# Substitutions in a nanobody against FK506-binding protein 1

The target, FK506-binding protein 1: MGVTVENISAGDGKTFPQPGDSVTIHYVGTLLDGSKFDSSRDRGTPFVCRIGQGQVIRGWDEGVPQLSIGQKANLICTPDYAYGARGFPPVIPPNSTLKFEVELLKIN

The starting nanobody: AVQLQASGGGFVQPGGSLRLSCAASGFTGSLYYMNWFRQAPGKEREFVSEIFWALGSMYYADSVKGRFTISRDNSKNTVYLQMNSLRAEDTATYYCAKRISILRLSDEYQYWGQGTQVTVSS

Predicted complex (target, then binder):
């Protein structure tokens, strides 16, 4: 599996996103060397997207549905589940594994 | 709300220079990307340049590399595009855009400003 979910703190254990759901998430994205490239926490506004529909990187589409409401976890995304061989210049090098510390705040 | 205002366009002869400016309002934080795009009539919008605000890391389309320089002024929340050695094919409406997250896979989720016309005529 190209995304690994490392639990940090439990959610409700009952309410999980389904494909097409709107999810509200706080996250911090880092390269494996700890360099921050993206953060909703730094912006002060949670990130909202529809999950399971290709609006975001594959590591989120497959990793976020494994979280219940309130859960904090690390999503470790292999390049194929992130930006692949192209990366995202100038910040994400080719073939980068990415770490996202995510907190699932709300579904729909 | 984020508002972007591009300016500095005009008429210039081939080989000339222009400097475009894009002032942003509604700014928060530093983990975001400012972009320049351009669109000629009847053509699709084309990426020109990008800067990652926090670190000042820069990226250019091959067609403009060596001729255009993107830069920023943190105190004014303004990004610039210095365009040198202009050519007829650089004629387009130039747009600035802000991307606050690279998680979204479509350019349609960027914040877009109004454009400024650049015309390079021989």
């Amino acid at each position: 599996m190209g995304v690994t979910v490392e639990n940090i703190s439990a959610g409700d254990g009952k309410t999980f996103p389904q494909p097409g759901d709107s999810v509200t998430i706080h996250y911090v994205g880092t390269l494996l060397d700890g360099s921050k490239f993206d953060s909703s926490r730094d912006r002060g506004t949670p990130f909202v997207c529809r999950i399971g529909q290709g609006q975001v990187i594959r590591g989120w589409d497959e990793g976020v549905p494994q979280l219940s409401i309130g859960q904090k976890a690390n999503l470790i995304c292999t390049p194929d589940y992130a930006y692949g061989a192209r990366g995202f210049p100038p910040v994400i090098p080719p073939n980068s594994t990415l770490k996202f510390e995510v907190e699932l705040l709300k579904i729909n | 709300a984020v508002q972007l205002q591009a300016s500095g366009g005009g008429f210039v002869q081939p080989g000339g220079s222009l400097r475009l400016s894009c002032a942003a309002s509604g700014f928060t934080g530093s983990l975001y990307y400012m972009n320049w795009f351009r669109q000629a009539p009847g053509k699709e919008r084309e990426f020109v340049s990008e800067i990652f605000w926090a670190l000042g890391s820069m990226y250019y389309a091959d067609s403009v590399k060596g001729r255009f320089t993107i830069s920023r002024d943190n105190s004014k929340n303004t990004v610039y595009l210095q365009m040198n050695s202009l050519r007829a094919e650089d004629t387009a409406t130039y747009y600035c855009a802000k991307r606050i997250s690279i998680l979204r896979l479509s350019d349609e989720y960027q914040y877009w400003g109004q454009g400024t016309q650049v015309t390079v005529s021989s």

The site was a hydrophobic pocket lined by target Tyr27, Phe47, Val56, Ile57, Trp60 and Phe100. Around it lay Phe37, the charged Lys36, Asp38, Asp42 and Arg43, and a loop spanning Tyr83 to Ile92. The nanobody's CDR3 loop entered the pocket, while CDR1 and CDR2 met the rim.

All structures were computed, and effects on binding were estimated from those modelled interfaces rather than measured. Residues were numbered sequentially along each chain, without an antibody scheme. Each variant was compared with its parent, the best design up to that point.

## Serine 57 to valine, serine 101 to glutamine

Binder Ser57 rested against target Pro90, while Ser101 hydrogen-bonded to target Tyr27 and Asp38. With valine and glutamine in their places, the variant underperformed in silico. It could not be placed reliably; glutamine may have been too long, but neither substitution was tested alone.

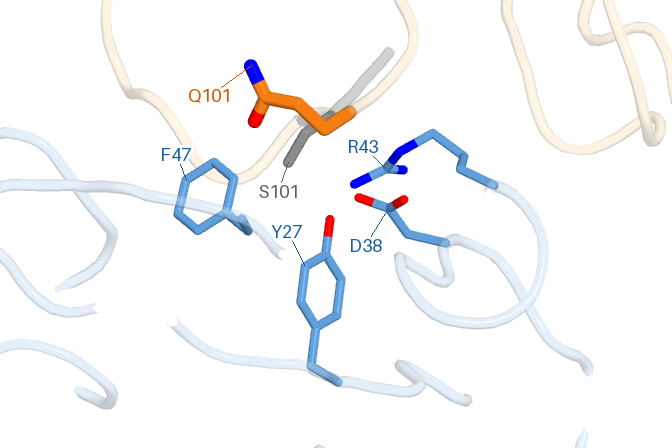
Serine 101 to glutamine near target Tyr27 and Asp38, with the old side chain gray, the new orange and target residues blue. Only one of the repeated predictions is pictured each time, with dashes for its possible hydrogen bonds; the description keeps to bonds found in a majority of the models.

## Leucine 103 to tyrosine

Binder Leu103 sat among the pocket's Tyr27, Phe47, Ile57, Trp60 and Phe100. Tyrosine underperformed by a wide margin in silico. The binding geometry was uncertain, but a rigid ring with a polar hydroxyl probably suited this cavity poorly.

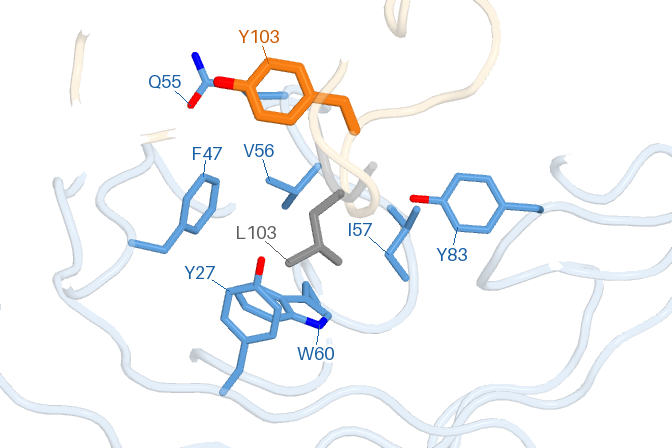
Leucine 103 to tyrosine among target Tyr27, Phe47 and Trp60.

## Leucine 55 to arginine

Leu55, in CDR2, had no consistent contact with the target. The arginine variant outperformed the parent in silico and replaced it. Arg55 hydrogen-bonded to the backbone of target Lys36, and binder Tyr33 gained a bond to that of target Phe37. Arginine's reach and hydrogen-bond donors likely secured this edge.

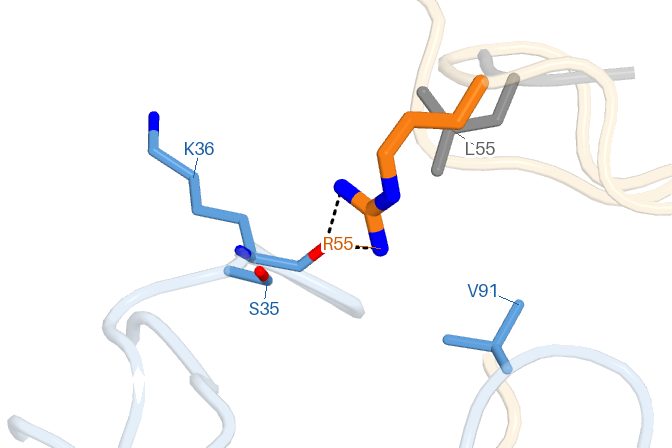
Leucine 55 to arginine near target Ser35 and Lys36.

## Isoleucine 102 to tryptophan

Binder Ile102 nestled against target Phe37, Tyr83, Phe88 and Ile92, its backbone bonding to Asp38 and Tyr83. In silico, tryptophan underperformed severely. No dependable arrangement emerged, perhaps because the double ring overfilled this recess.

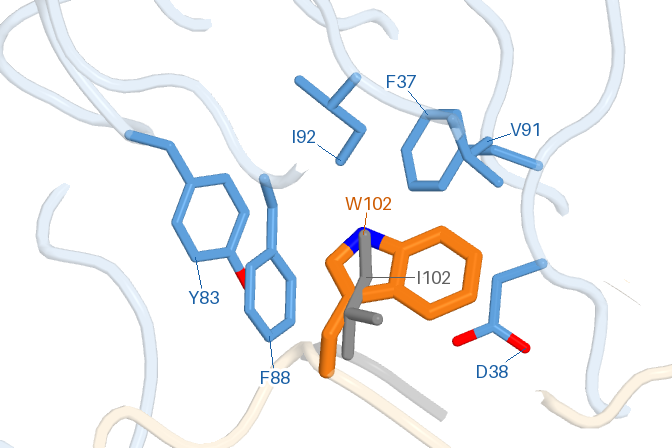
Isoleucine 102 to tryptophan among target Phe37, Tyr83 and Phe88.

## Arginine 99 to leucine, serine 101 to tyrosine

In CDR3, Arg99 lay against target Phe88, and Ser101 bonded to target Tyr27 and Asp38. The leucine and tyrosine pair greatly underperformed in silico, leaving the nanobody's placement unclear. Crowding at 101 would fit the glutamine result too, although losing Arg99 may have contributed.

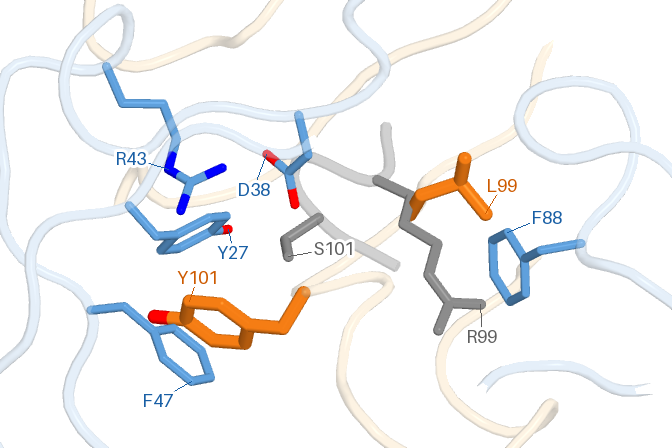
Arginine 99 to leucine and serine 101 to tyrosine near target Tyr27, Asp38 and Phe88.

## Leucine 31 to threonine

Leu31, in CDR1, touched target Lys36, Asp38, Ser39 and Asp42. Threonine roughly matched the parent in silico and was not kept. It hydrogen-bonded to Asp42 and the Ser39 backbone, and binder Ser30 gained a backbone bond to Asp42. These bonds may only have repaid the cost of displacing water and losing leucine's packing.

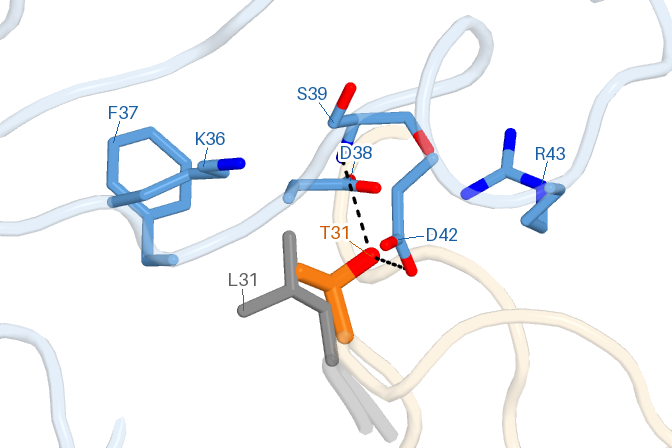
Leucine 31 to threonine beside target Ser39 and Asp42.

## Leucine 103 to isoleucine

In this parent, binder Leu103 touched all six residues of the pocket lining. Isoleucine performed about equally in silico, so leucine stayed. Ile103 traded packing against target Ile57 for a bond between their backbones, suggesting that the pocket accepted either aliphatic shape at this size.

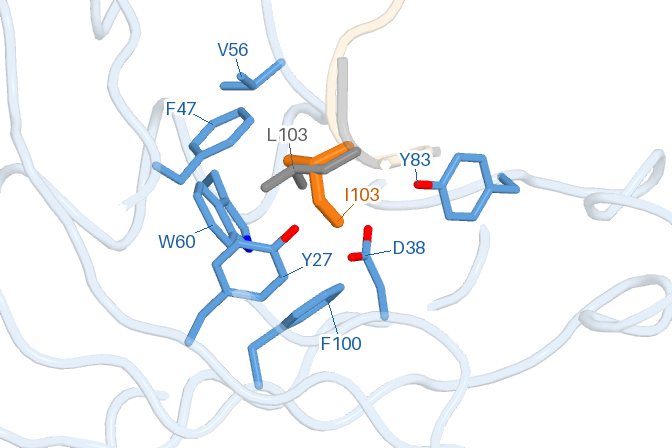
Leucine 103 to isoleucine among target Phe47, Val56 and Trp60.

## Isoleucine 100 to leucine

Binder Ile100 leaned on target Arg43 and bonded to it through the backbone. Leucine outperformed it in silico and was carried forward. Those contacts persisted, while backbone bonds appeared from binder Ser30 and Leu31 to target Asp42, and from binder Leu103 to target Ile57. Moving the side-chain branch away from the backbone may have let both loops settle.

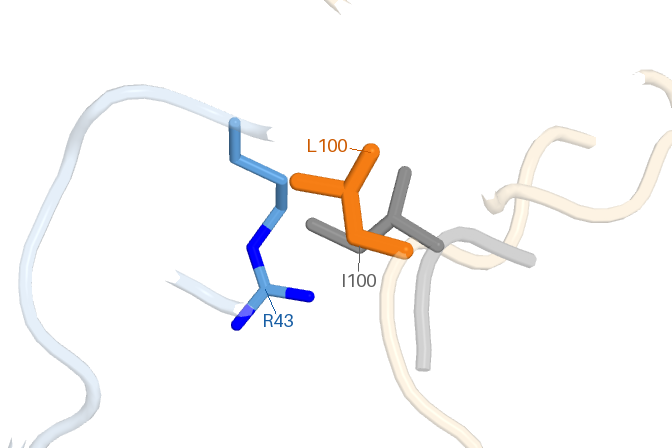
Isoleucine 100 to leucine beside target Arg43.

## Leucine 100 to valine

Binder Leu100 met target Arg43 through both side chain and backbone. Shortened to valine, it underperformed in silico. The backbone bond survived, but the packing vanished, as did the bonds from binder Ser30 and Leu31 to target Asp42. Like isoleucine, valine branches next to the backbone, which seemed unfavorable here.

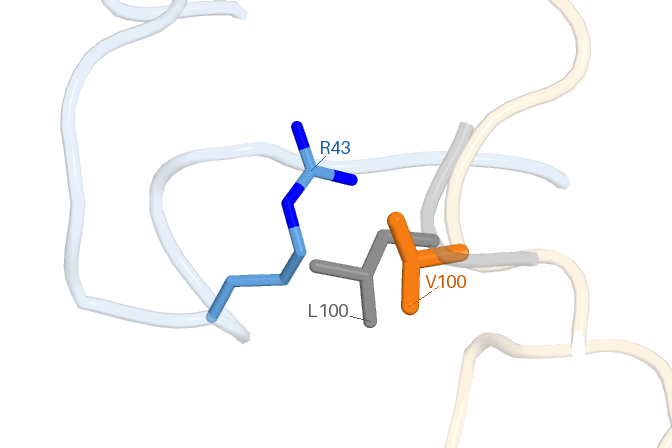
Leucine 100 to valine beside target Arg43.

## Leucine 31 to threonine, leucine 100 to serine

These binder leucines lay along the rim, Leu31 between target Lys36 and Asp42, and Leu100 against target Arg43. Threonine and serine together underperformed sharply in silico. Thr31 added a bond to Asp42 but lost target Ser39, and Ser100 kept only its backbone bond. Since Thr31 alone had been neutral earlier, lost packing against Arg43 was the likelier cause.

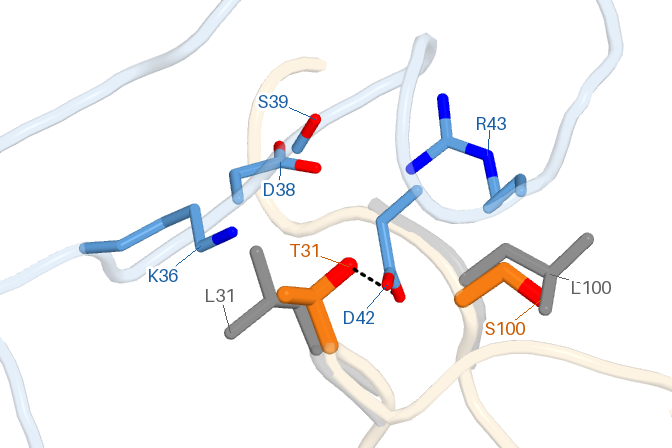
Leucine 31 to threonine and leucine 100 to serine near target Asp42 and Arg43.

## Threonine 28 to isoleucine, glycine 29 to serine

In CDR1, Thr28 hydrogen-bonded to the backbone of target Arg43, and Gly29 grazed target Asp42. The variant carrying isoleucine and serine underperformed in silico. Both new residues touched Arg43, and Ser29 also Asp42, but Thr28's bond disappeared along with the three backbone bonds gained with Leu100. Either threonine's hydroxyl or glycine's flexibility may have supported that network.

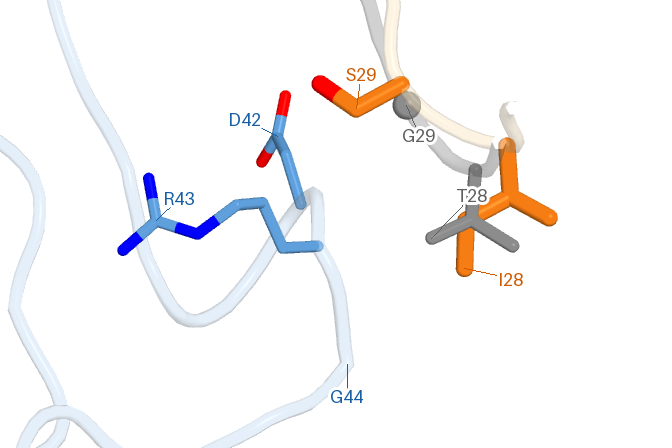
Threonine 28 to isoleucine and glycine 29 to serine near target Asp42 and Arg43.

## Leucine 100 to aspartate, serine 101 to threonine

Binder Leu100 contacted target Arg43, and Ser101 bonded to target Tyr27 and Asp38. With aspartate and threonine, the variant outperformed in silico and became the parent. The contacts were unchanged and did not explain the gain. Aspartate may have complemented Arg43's positive charge, or threonine may have stiffened the loop while retaining a hydroxyl.

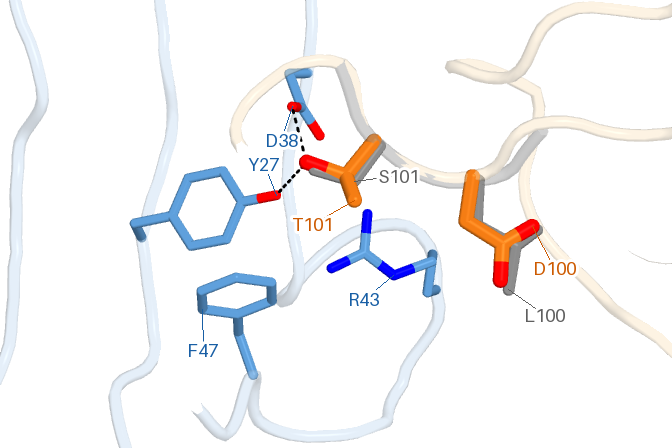
Leucine 100 to aspartate and serine 101 to threonine near target Tyr27, Asp38 and Arg43.

## Serine 30 to proline, phenylalanine 52 to leucine

Binder Ser30 bonded through its backbone to target Asp42, while Phe52 lay against target Phe37 and Val91. In silico, the proline and leucine variant underperformed heavily. Pro30 touched Asp42 without bonding, and Leu52 reached only Val91. Binder Leu31 lost target Lys36 and its Asp42 bond, and Ser57 left target Pro90, although Thr101 gained target Phe47. Proline's missing amide hydrogen, the lost aromatic ring or both could have been responsible.

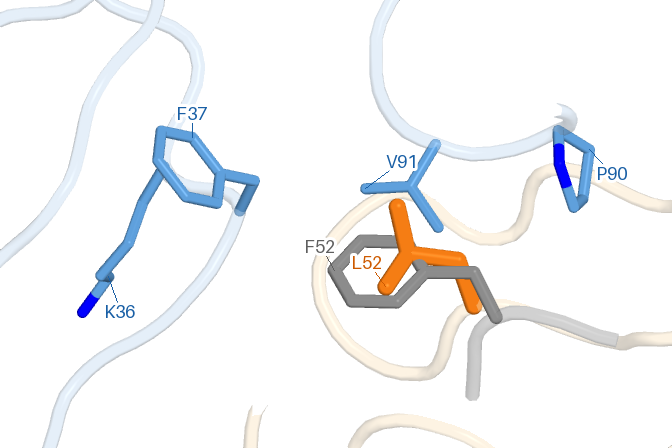
Phenylalanine 52 to leucine near target Phe37 and Val91.

## Leucine 31 to threonine, aspartate 100 to leucine

Binder Leu31 covered the rim around target Asp42, and Asp100 contacted target Arg43. Introducing threonine and restoring leucine gave a variant that underperformed in silico. Thr31 added bonds to target Ser39 and Asp42, and Leu100 kept aspartate's contacts. Given Thr31's earlier neutrality, this hinted that the negative charge mattered, without isolating it.

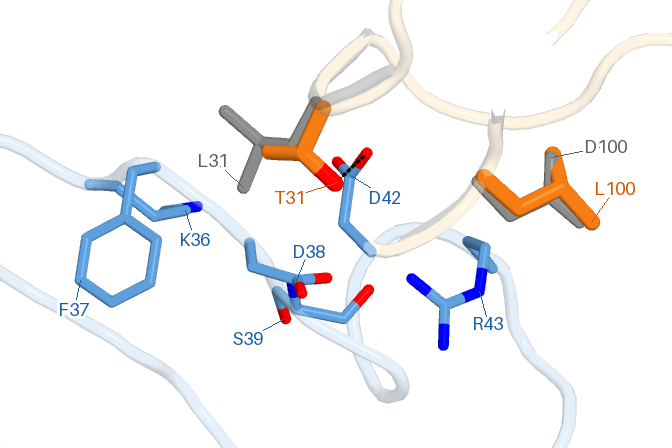
Leucine 31 to threonine and aspartate 100 to leucine near target Ser39, Asp42 and Arg43.

## Threonine 28 to asparagine, leucine 103 to aspartate

Binder Thr28 bonded to target Arg43's backbone, and Leu103 filled the pocket. Asparagine and aspartate underperformed drastically in silico, yielding no trustworthy model of the complex. Burying a charge among hydrophobic residues was probably costly, though Asn28's share was unknown.

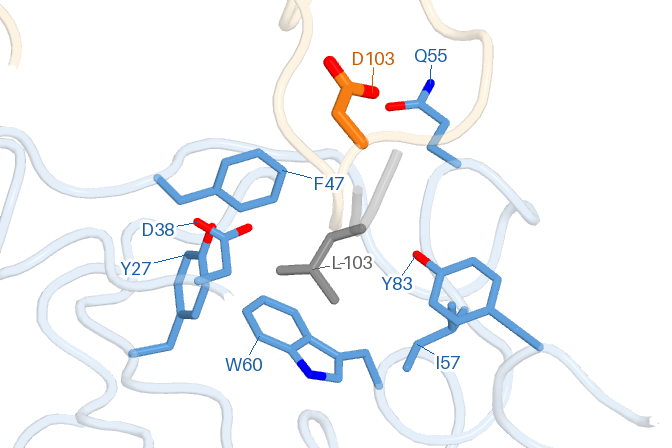
Leucine 103 to aspartate among target Tyr27, Phe47 and Trp60.

## Tyrosine 59 to isoleucine, arginine 104 to tyrosine

Binder Tyr59 rested on target Pro89 and Pro90, while Arg104 touched target Phe47 and bonded to the Val48 backbone. Isoleucine and tyrosine came out about level with the parent in silico and were not retained. Ile59 kept both prolines, Tyr104 touched target Phe47 and Gln55 without the Val48 bond, and binder Glu50 lost Pro90. Gains and losses may have cancelled.

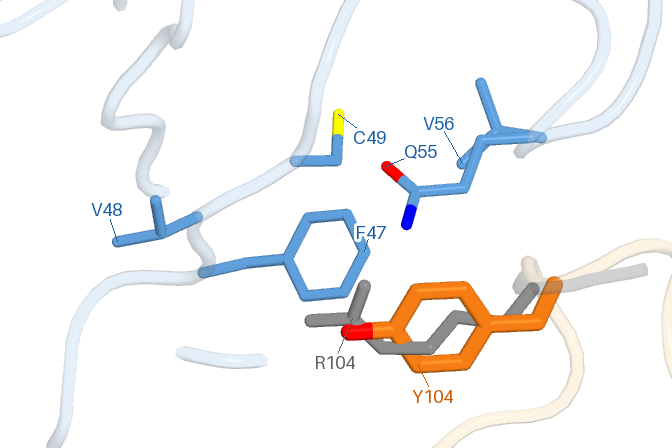
Arginine 104 to tyrosine near target Phe47, Val48 and Gln55.

## Tyrosine 33 to glutamine

Tyr33, in CDR1, touched target Val91 and hydrogen-bonded to the Phe37 backbone. Glutamine underperformed it in silico by a large margin. Its contacts could not be assigned reliably, but a shorter, flexible side chain probably could not serve both roles.

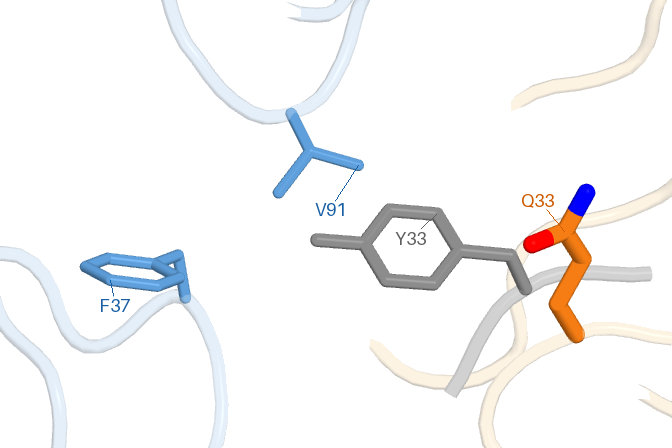
Tyrosine 33 to glutamine near target Phe37 and Val91.

## The resulting design and the target's preferences

The best design overall: AVQLQASGGGFVQPGGSLRLSCAASGFTGSLYYMNWFRQAPGKEREFVSEIFWARGSMYYADSVKGRFTISRDNSKNTVYLQMNSLRAEDTATYYCAKRDTILRLSDEYQYWGQGTQVTVSS

It combined leucine 55 to arginine, isoleucine 100 to aspartate and serine 101 to threonine. It far outperformed the start in silico, with a confidently predicted interface.

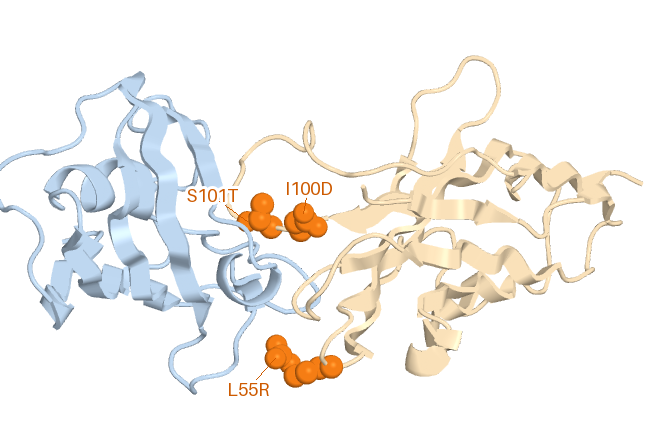
The whole complex, with the target pale blue, the binder pale orange and its Arg55, Asp100 and Thr101 side chains as orange spheres.

At the core, the predictions favored medium-sized aliphatic binder residues: isoleucine at 102 and leucine or isoleucine at 103. Beside them, they favored a small hydroxyl side chain at 101 for target Tyr27 and Asp38, and leucine or aspartate at 100 for target Arg43, with Asp100 and Thr101 the best pairing.

At the rim, they favored binder Arg55 and Tyr33 for bonding to the target backbone and, on evidence from paired substitutions only, keeping Phe52 and Thr28 through Ser30. Binder positions 31, 59 and 104 appeared more tolerant. The predictions argued against large rings at 102 or 103, valine at 100 and glutamine at 33, and probably against bulk at 101, serine at 100 and charge at 103.